Mutating an antibody Fv against a bdelloid NHL repeat protein

The target is an NHL repeat-containing protein from Bdelloidea: MKWVEGAKQGIVVAGGQGQGNGLTQLYCPQGVVVDQLGTVYVADQGNDRIMRWPKGATQGSAIVGGNGRGGQSNQLYGPVGLSFDRHGNLYVVDYGNHRVQEFNIDSNA

The starting Fv, numbered sequentially along each chain, is: VH: QITLKESGPTLVKPTQTLTLTCTFSGFSMSNDDEAVSWIRQPPGKALEWLASILGVDEKFYNPSLKSRLTVTKDTSKNQVVLTMTNMDPVDTATYYCARGENVYFAYWGQGTLVTVSS VL: DIQMTQSPSSLSTSVGDRVTITCRASQDIYDYLAWYQQKPGKAPKLLIYDATNLQSGVASRFSGSGSGTDFTFTISSLQPEDVATYFCQQFSGGLYTFGQGTKLEIK

Predicted structure:
């Protein structure tokens, strides 16, 4: 599993423990971005969640989703894209709910 | 009641640009939870997805056709517009617009046949 | 680029028979798959979403199963009005691909 953008060699920094919904796992991931601190964010579409791995972390955590597929504020339906906006906030395309969510990642531990 | 209807030319010459308009009612693209997509079907062949536009103005295109496609919306008119450049006889198809329900197409227009020939 | 391979391409069977149609995805798509029915001259009708869920207003003889790469669509007891072409459709990363279709006829 090769998640590091810009690296020429495969280094597993997110997932890596097979396919599934655990904190070391992903399912049908659709996008990945890395912030200035080396934290990896993944749109884990198969699990309808956005995962975060701080640099060196052995397991990830969900910043949104993983609470069943749906449209509630803590749910996602087919997340497909990640990017940073010009202010450094994480911009998430929650395709199946036809919405965009933004998260201030500077305040997250 | 949700309805969608495709309009535009039914005959186009090779190399011309096709512009199709989807006019819909029963929902609005002005905000939030809506998506409209374009799908085509050549006579007797499989459906091919072309493009989608969300109410939040995110756009998605079929990668094999992306250089030829533009999708836009006019929320005040309840319209979504597809533009497809450099038409060719292989692009002859029935063109549908459809409203998304989550990631699937639950509501379809009746479709419009576009023939590309000299 | 995810390809959907549907089989069989055509099927002829009798009223009351069980019908099975399969789709295989070239990559794992979890359960992001739908089944549509299309009659001649008409737009497709959504029957099954998220691989297994029956769309509202659709007859209970239609069902879907599978996840990952292999998906099955079933009509438990074929009715005359079920003559149509059936398509699967995947969603992944904001992109869609349809199967080539299965034309279903009655002997």
């Amino acid at each position: 599993m090769k998640w590091v953008e810009g690296a020429k060699q495969g280094i597993v920094v997110a997932g890596g423990q097979g396919q599934g919904n655990g904190l070391t796992q992903l399912y049908c991931p659709q996008g990945v971005v890395v912030d200035q601190l080396g934290t990896v964010y993944v749109a884990d579409q198969g699990n309808d969640r956005i995962m975060r791995w701080p640099k060196g972390a052995t397991q990830g955590s969900a910043i949104v989703g993983g609470n069943g597929r749906g449209g509630q504020s803590n749910q996602l339906y087919g997340p497909v894209g990640l990017s940073f906006d010009r202010h450094g906030n994480l911009y998430v395309v929650d395709y199946g709910n036809h919405r965009v969510q933004e998260f201030n990642i500077d305040s997250n531990a | 009641q949700i309805t969608l209807k495709e309009s535009g030319p039914t005959l186009v010459k090779p190399t011309q640009t096709l512009t199709l308009t989807c006019t819909f009612s029963g929902f609005s693209m002005s905000n939030d939870d809506e998506a409209v997509s374009w799908i085509r079907q050549p006579p007797g062949k499989a459906l091919e997805w072309l493009a989608s536009i969300l109410g939040v103005d995110e756009k998605f295109y079929n990668p094999s056709l992306k250089s030829r496609l533009t999708v836009t919306k006019d929320t005040s008119k309840n319209q979504v517009v597809l533009t497809m450049t450099n038409m060719d006889p292989v692009d002859t198809a029935t063109y549908y617009c459809a409203r998304g329900e989550n990631v699937y197409f639950a509501y379809w227009g009746q479709g419009t046949l576009v023939t590309v020939s000299s | 680029d995810i390809q959907m391979t549907q089989s069989p391409s055509s099927l002829s069977t009798s009223v009351g028979d069980r019908v099975t149609i399969t789709c295989r995805a070239s990559q794992d798509i979890y359960d992001y798959l739908a089944w549509y029915q299309q009659k001649p001259g008409k737009a497709p009708k959504l029957l099954i979403y998220d691989a297994t869920n029956l769309q509202s207003g659709v007859a209970s003889r239609f069902s879907g199963s599978g996840s990952g790469t292999d998906f099955t669509f079933t009509i438990s007891s074929l009715q005359p009005e079920d003559v149509a072409t059936y398509f699967c459709q995947q969603f992944s990363g904001g992109l869609y691909t349809f199967g080539q279709g299965t034309k279903l006829e009655i002997k």

Structures and binding changes alike are computed predictions, not laboratory measurements.

Q: In which direction does light F91Y shift affinity for the target?

A: Downward; predicted affinity drops sharply. In CDR-L3, light F91 rests against target Q45, V80 and Y95. Tyrosine adds only a hydroxyl, which may lack room or a hydrogen-bond partner there, but the design cannot be placed reliably on the target. The starting Fv remains the parent, the best design so far.

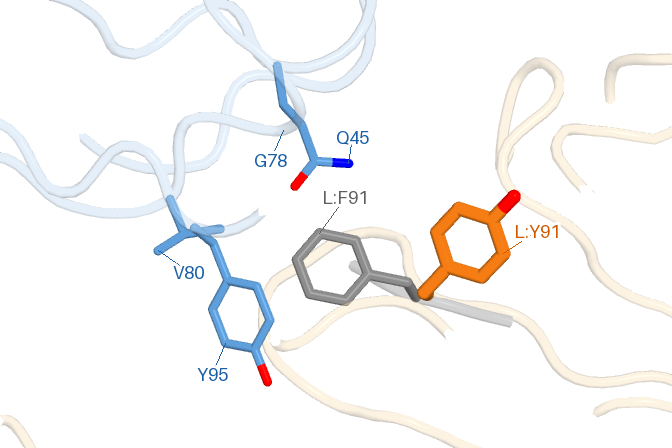
Light F91Y overlaid on the parent's pose, with the old side chain gray, the new one orange, and target Q45, G78, V80 and Y95 blue. Each close-up shows one of several predicted models, with close polar atoms joined by dashes; some don't hold up in repeat predictions, and the text doesn't count them.

Q: What is the expected outcome of heavy V103Q relative to the parent?

A: Binding is likely much impaired. Heavy V103, in CDR-H3, lies against target Y77 and Y95. No dependable pose emerges for the glutamine design, but a longer, polar side chain plausibly suits these rings less than compact, nonpolar valine.

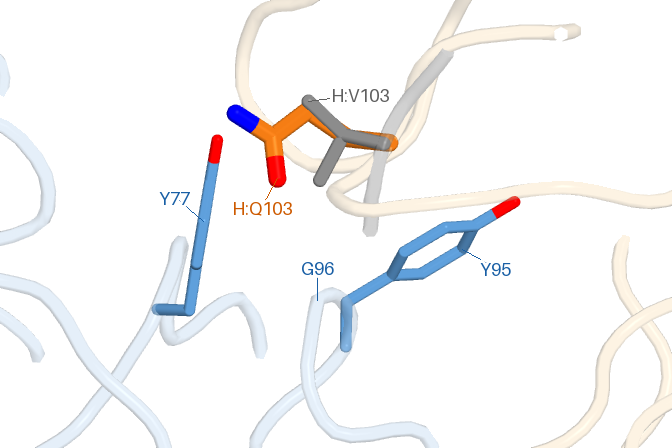
Heavy V103Q overlaid on the parent's pose, beside target Y77, Y95 and G96.

Q: Would dropping light Y96S mean missing a better binder?

A: No; predicted binding declines. Light Y96, in CDR-L3, both packs against target Y95 and hydrogen-bonds to it. Serine keeps a hydroxyl but seems too short to reach, making no lasting contact. Heavy N102 also loses its packing and hydrogen bond with target G96.

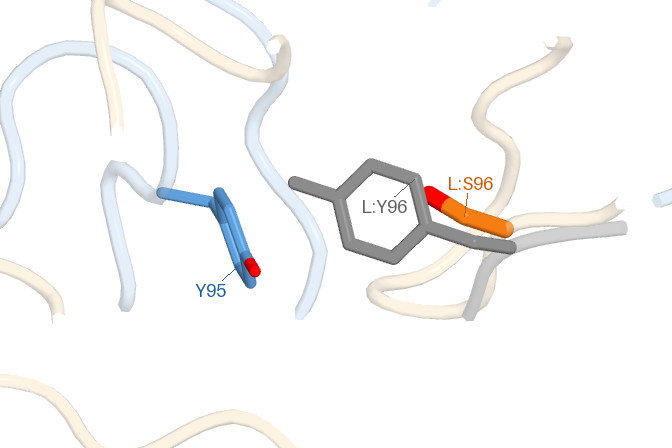
Light Y96S beside target Y95.

Q: With heavy F60Y, is binding tightened or loosened?

A: Seemingly neither, in the prediction. Either ring at this CDR-H2 position sits against target V80 and Y95, and the added hydroxyl finds no target partner. The parent keeps phenylalanine.

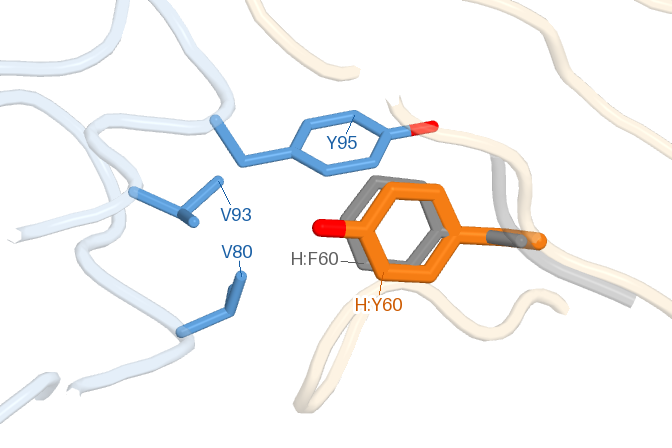
Heavy F60Y beside target V80, V93 and Y95.

Q: Would light Y30K compromise the binder's hold on the target?

A: Unlikely; the hold is predicted to tighten. In CDR-L1, lysine preserves the tyrosine's packing against target Y27 and G46 and adds a hydrogen bond to the G46 backbone. That bond may outweigh both the nearby positive charge of target R69 and the lost packing of heavy N102 on target G96. This design becomes the parent.

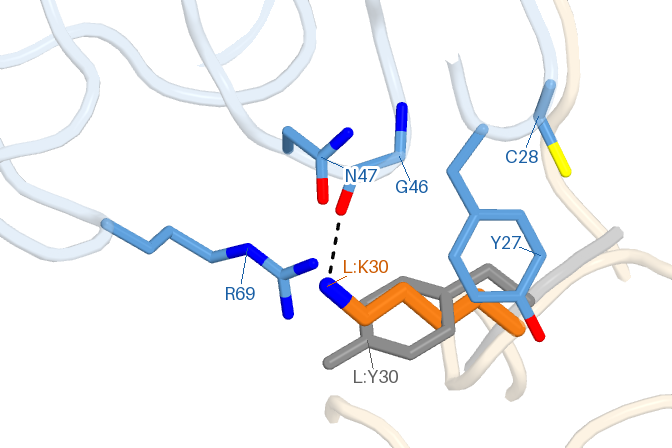
Light Y30K beside target Y27, G46 and R69.

Q: If the parent acquires light I29W, which way does binding move?

A: Downward, the model suggests. Light I29, in CDR-L1, only grazes target C28, whereas tryptophan packs against it. Other contacts appear, including a hydrogen bond from light S92 to target Q45, but light F91 loses its packing on that glutamine. The bulky ring may distort the loop, though the contacts do not clearly explain the decline.

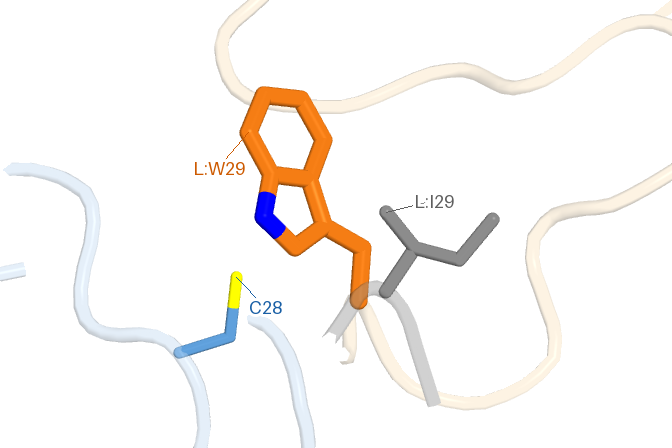
Light I29W beside target C28.

Q: With light K30 now in place, in which direction does heavy F60Y shift affinity?

A: Neither; predicted affinity is about the same. The ring still meets target V80 and Y95, and heavy L54 gains packing on target Y95 without evident benefit. The parent is unchanged.

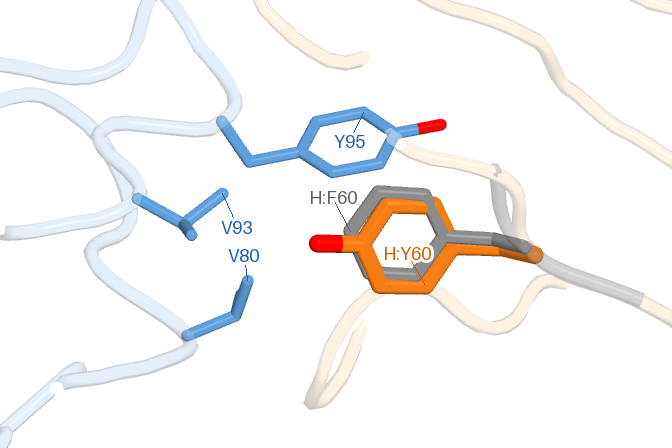
Heavy F60Y with target V80, V93 and Y95.

Q: What outcome is expected of heavy A106G relative to the parent?

A: Predicted binding improves. Neither residue at this CDR-H3 position keeps contact with the target, but heavy N102 regains its packing on target G96. Glycine allows more backbone conformations, so it may help indirectly by letting the loop settle. The mutation joins the parent.

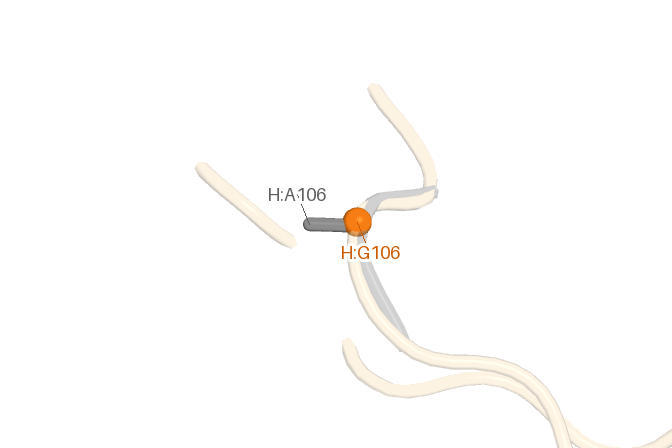
Heavy A106G, with no target residue near enough to draw.

Q: Would leaving out light F91H mean missing a better binder?

A: No; modelled binding falls steeply, and no trustworthy pose emerges. Histidine is smaller and more polar than phenylalanine, so it probably replaces the packing against target Q45, V80 and Y95 poorly.

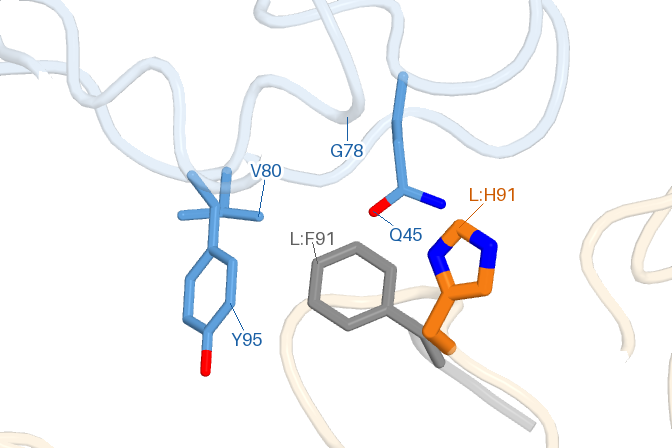
Light F91H overlaid on the parent's pose, beside target Q45, G78, V80 and Y95.

Q: With heavy L54Y and light Y32N/D50Q together, is binding tightened or loosened?

A: Greatly loosened, by the prediction. In the parent, heavy L54 of CDR-H2 touches target H98. Light Y32 of CDR-L1 nestles among target Q45, R69, Y77 and G78, hydrogen-bonding to D48, R69 and the G78 backbone. Light D50 of CDR-L2 forms a salt bridge with target R69 and a hydrogen bond with Y77. Losing the ring and the charge could dismantle this network, but the new pose is uncertain and no single mutation can be blamed.

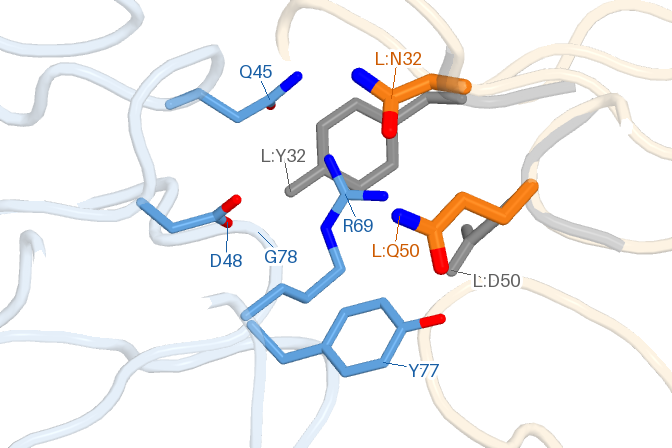
Light Y32N/D50Q overlaid on the parent's pose, beside target Q45, D48, R69, Y77 and G78.

Q: Would light G94L compromise the hold on the target?

A: Unlikely; the predicted hold stays about the same. The CDR-L3 glycine just brushes target V80 and Y95, and leucine finds no stable contact. Heavy F60 gains packing on target V93, while heavy V56, E58 and N102 each lose some. The parent keeps glycine.

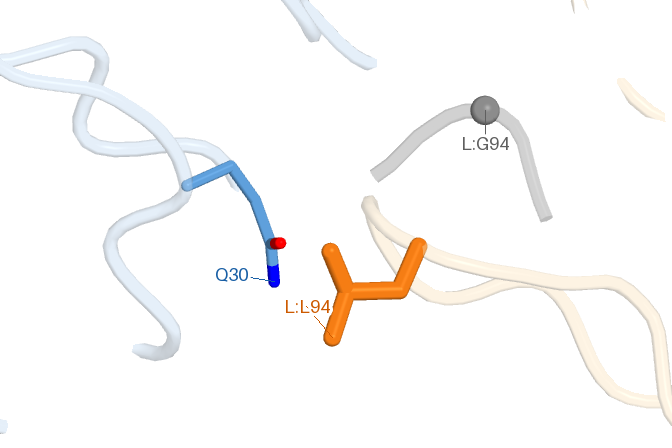
Light G94L near target Q30, with the parent overlaid on the new pose.

Q: Supposing the parent acquires light F91P, which way does binding move?

A: Far downward, according to the model, which finds no reliable pose. Proline removes the ring that meets target Q45, V80 and Y95 and restricts the loop's backbone. Since tyrosine and histidine also fare badly, the site appears to need phenylalanine's particular shape and nonpolar character.

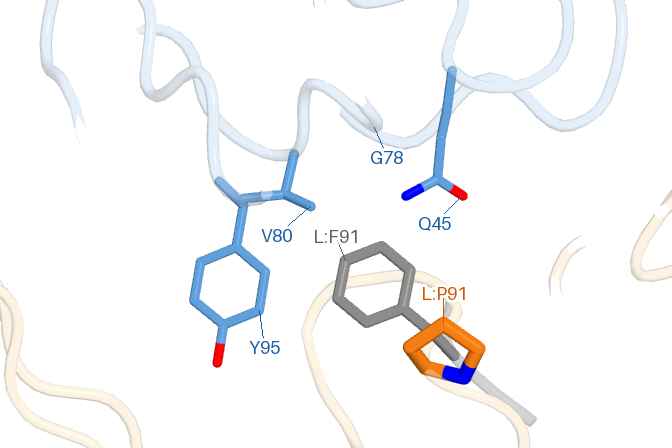
Light F91P beside target Q45, G78, V80 and Y95.

Q: In which direction do heavy F60Y/G100L and light L33F together shift affinity?

A: Upward; predicted affinity rises. Heavy G100, in CDR-H3, scarcely reaches target H98, whereas leucine packs against target Y95, as heavy L54 now does too. Heavy Y60 keeps the phenylalanine's contacts, and light position 33, in CDR-L1, has no steady contact before or after. The charge of light K30 also no longer lies close to target R69. Fuller nonpolar cover of target Y95 may explain the gain, but no mutation can be credited alone. All three enter the parent.

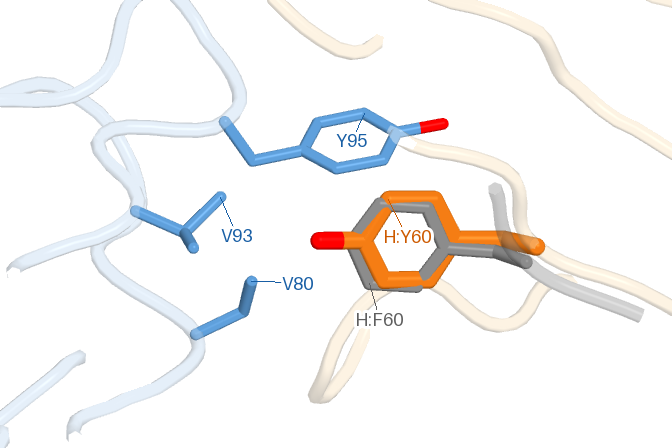
Heavy F60Y near target V80, V93 and Y95.

Q: What is the expected outcome of heavy A35Q relative to the parent?

A: Binding is predicted to be severely impaired. The CDR-H1 alanine sits against target H98. Glutamine packs against and hydrogen-bonds to both target Y95 and H98, so the contacts alone do not explain the loss. Crowding, or the cost of burying an amide, may exceed what the bonds return.

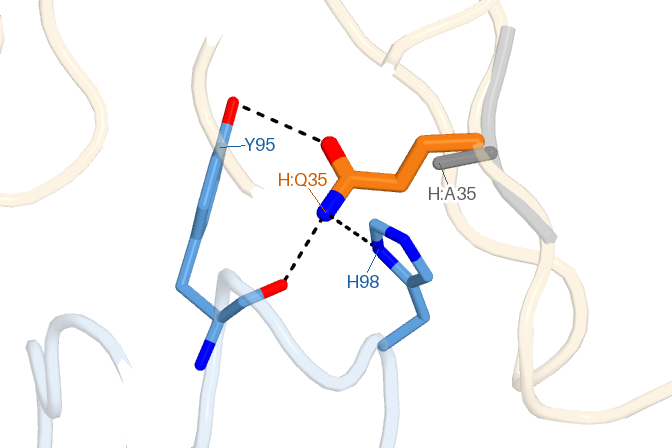
Heavy A35Q beside target Y95 and H98.

Q: Would dropping the design with heavy V103Y and light K30R/D50N mean missing a better binder?

A: No; computed binding declines sharply. Heavy Y103 keeps contact with target Y77 but loses Y95. Light R30 gains a salt bridge to target D48 but brings positive charge near R69. Light N50 keeps the hydrogen bond to target Y77 but gives up the salt bridge and packing with R69. Light Y32 also loses its bond to target R69 and its packing on Q45. Disruption around that arginine is a plausible cause, though the mutations' effects cannot be separated.

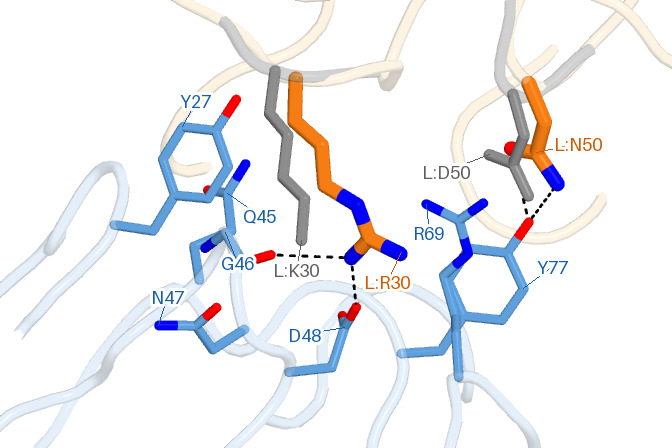
Light K30R/D50N beside target Y27, G46, D48, R69 and Y77.

Q: With heavy N102V, is binding tightened or loosened?

A: Loosened, as modelled. Valine preserves this CDR-H3 residue's packing on target Y77 and G96, and its backbone still bonds to target H98. It has no amide to hydrogen-bond with the target G96 backbone, which probably accounts for the loss.

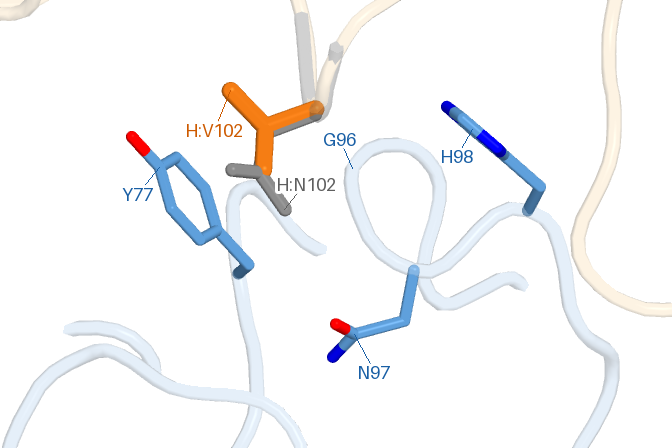
Heavy N102V beside target Y77, G96, N97 and H98.

Q: Would light D50Y compromise the hold on the target?

A: Yes; the predicted hold weakens greatly. Tyrosine still lies against target R69 and hydrogen-bonds to it, but the salt bridge and the bond to target Y77 disappear. A neutral hydroxyl seems a poor substitute for a carboxylate beside this arginine.

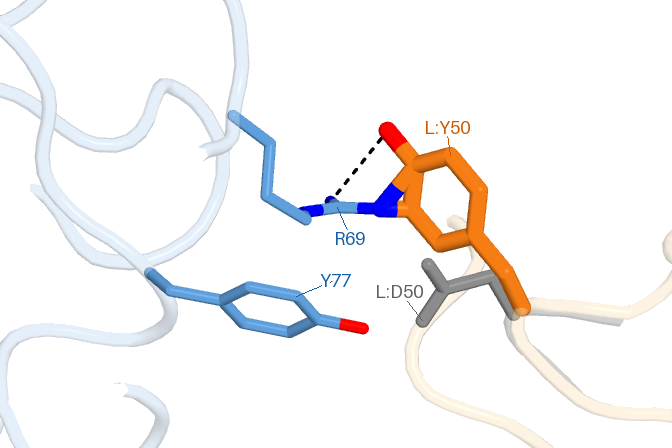
Light D50Y beside target R69 and Y77.

The best design overall carries heavy F60Y/G100L/A106G and light Y30K/L33F, and is predicted to bind far better than the starting Fv, with a confidently modelled interface. Its sequence is: VH: QITLKESGPTLVKPTQTLTLTCTFSGFSMSNDDEAVSWIRQPPGKALEWLASILGVDEKYYNPSLKSRLTVTKDTSKNQVVLTMTNMDPVDTATYYCARLENVYFGYWGQGTLVTVSS VL: DIQMTQSPSSLSTSVGDRVTITCRASQDIKDYFAWYQQKPGKAPKLLIYDATNLQSGVASRFSGSGSGTDFTFTISSLQPEDVATYFCQQFSGGLYTFGQGTKLEIK

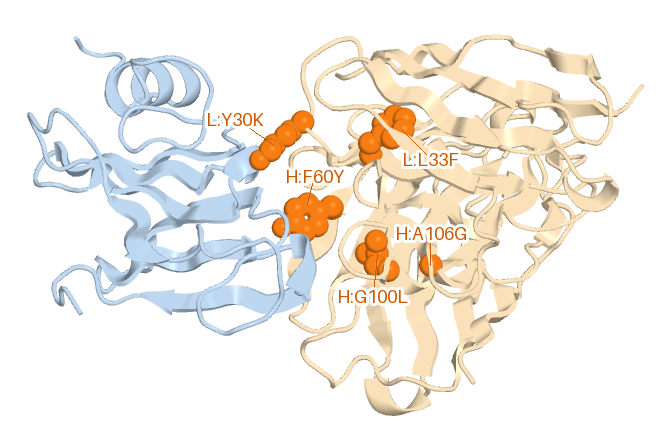
The final complex, with the target pale blue, the binder pale orange and the mutated side chains as orange spheres.

The predictions favor a binder that surrounds target Y95 with well-fitted aromatic and nonpolar side chains: phenylalanine at light 91, tyrosine at light 96 and valine at heavy 103. Heavy 60 accepts phenylalanine or tyrosine, and leucine at heavy 100 belongs to a favorable combination. Around target R69, they favor aspartate at light 50 within a network that includes light D31 and Y32. Lysine at light 30 and asparagine at heavy 102 supply hydrogen bonds to the target backbone, while small residues suit heavy 35 (alanine) and heavy 106 (glycine).

They disfavor replacing light F91, removing the negative charge at light 50, putting glutamine at heavy 35 or 103, and putting tryptophan at light 29. On this target, extra contacts alone do not ensure better predicted binding.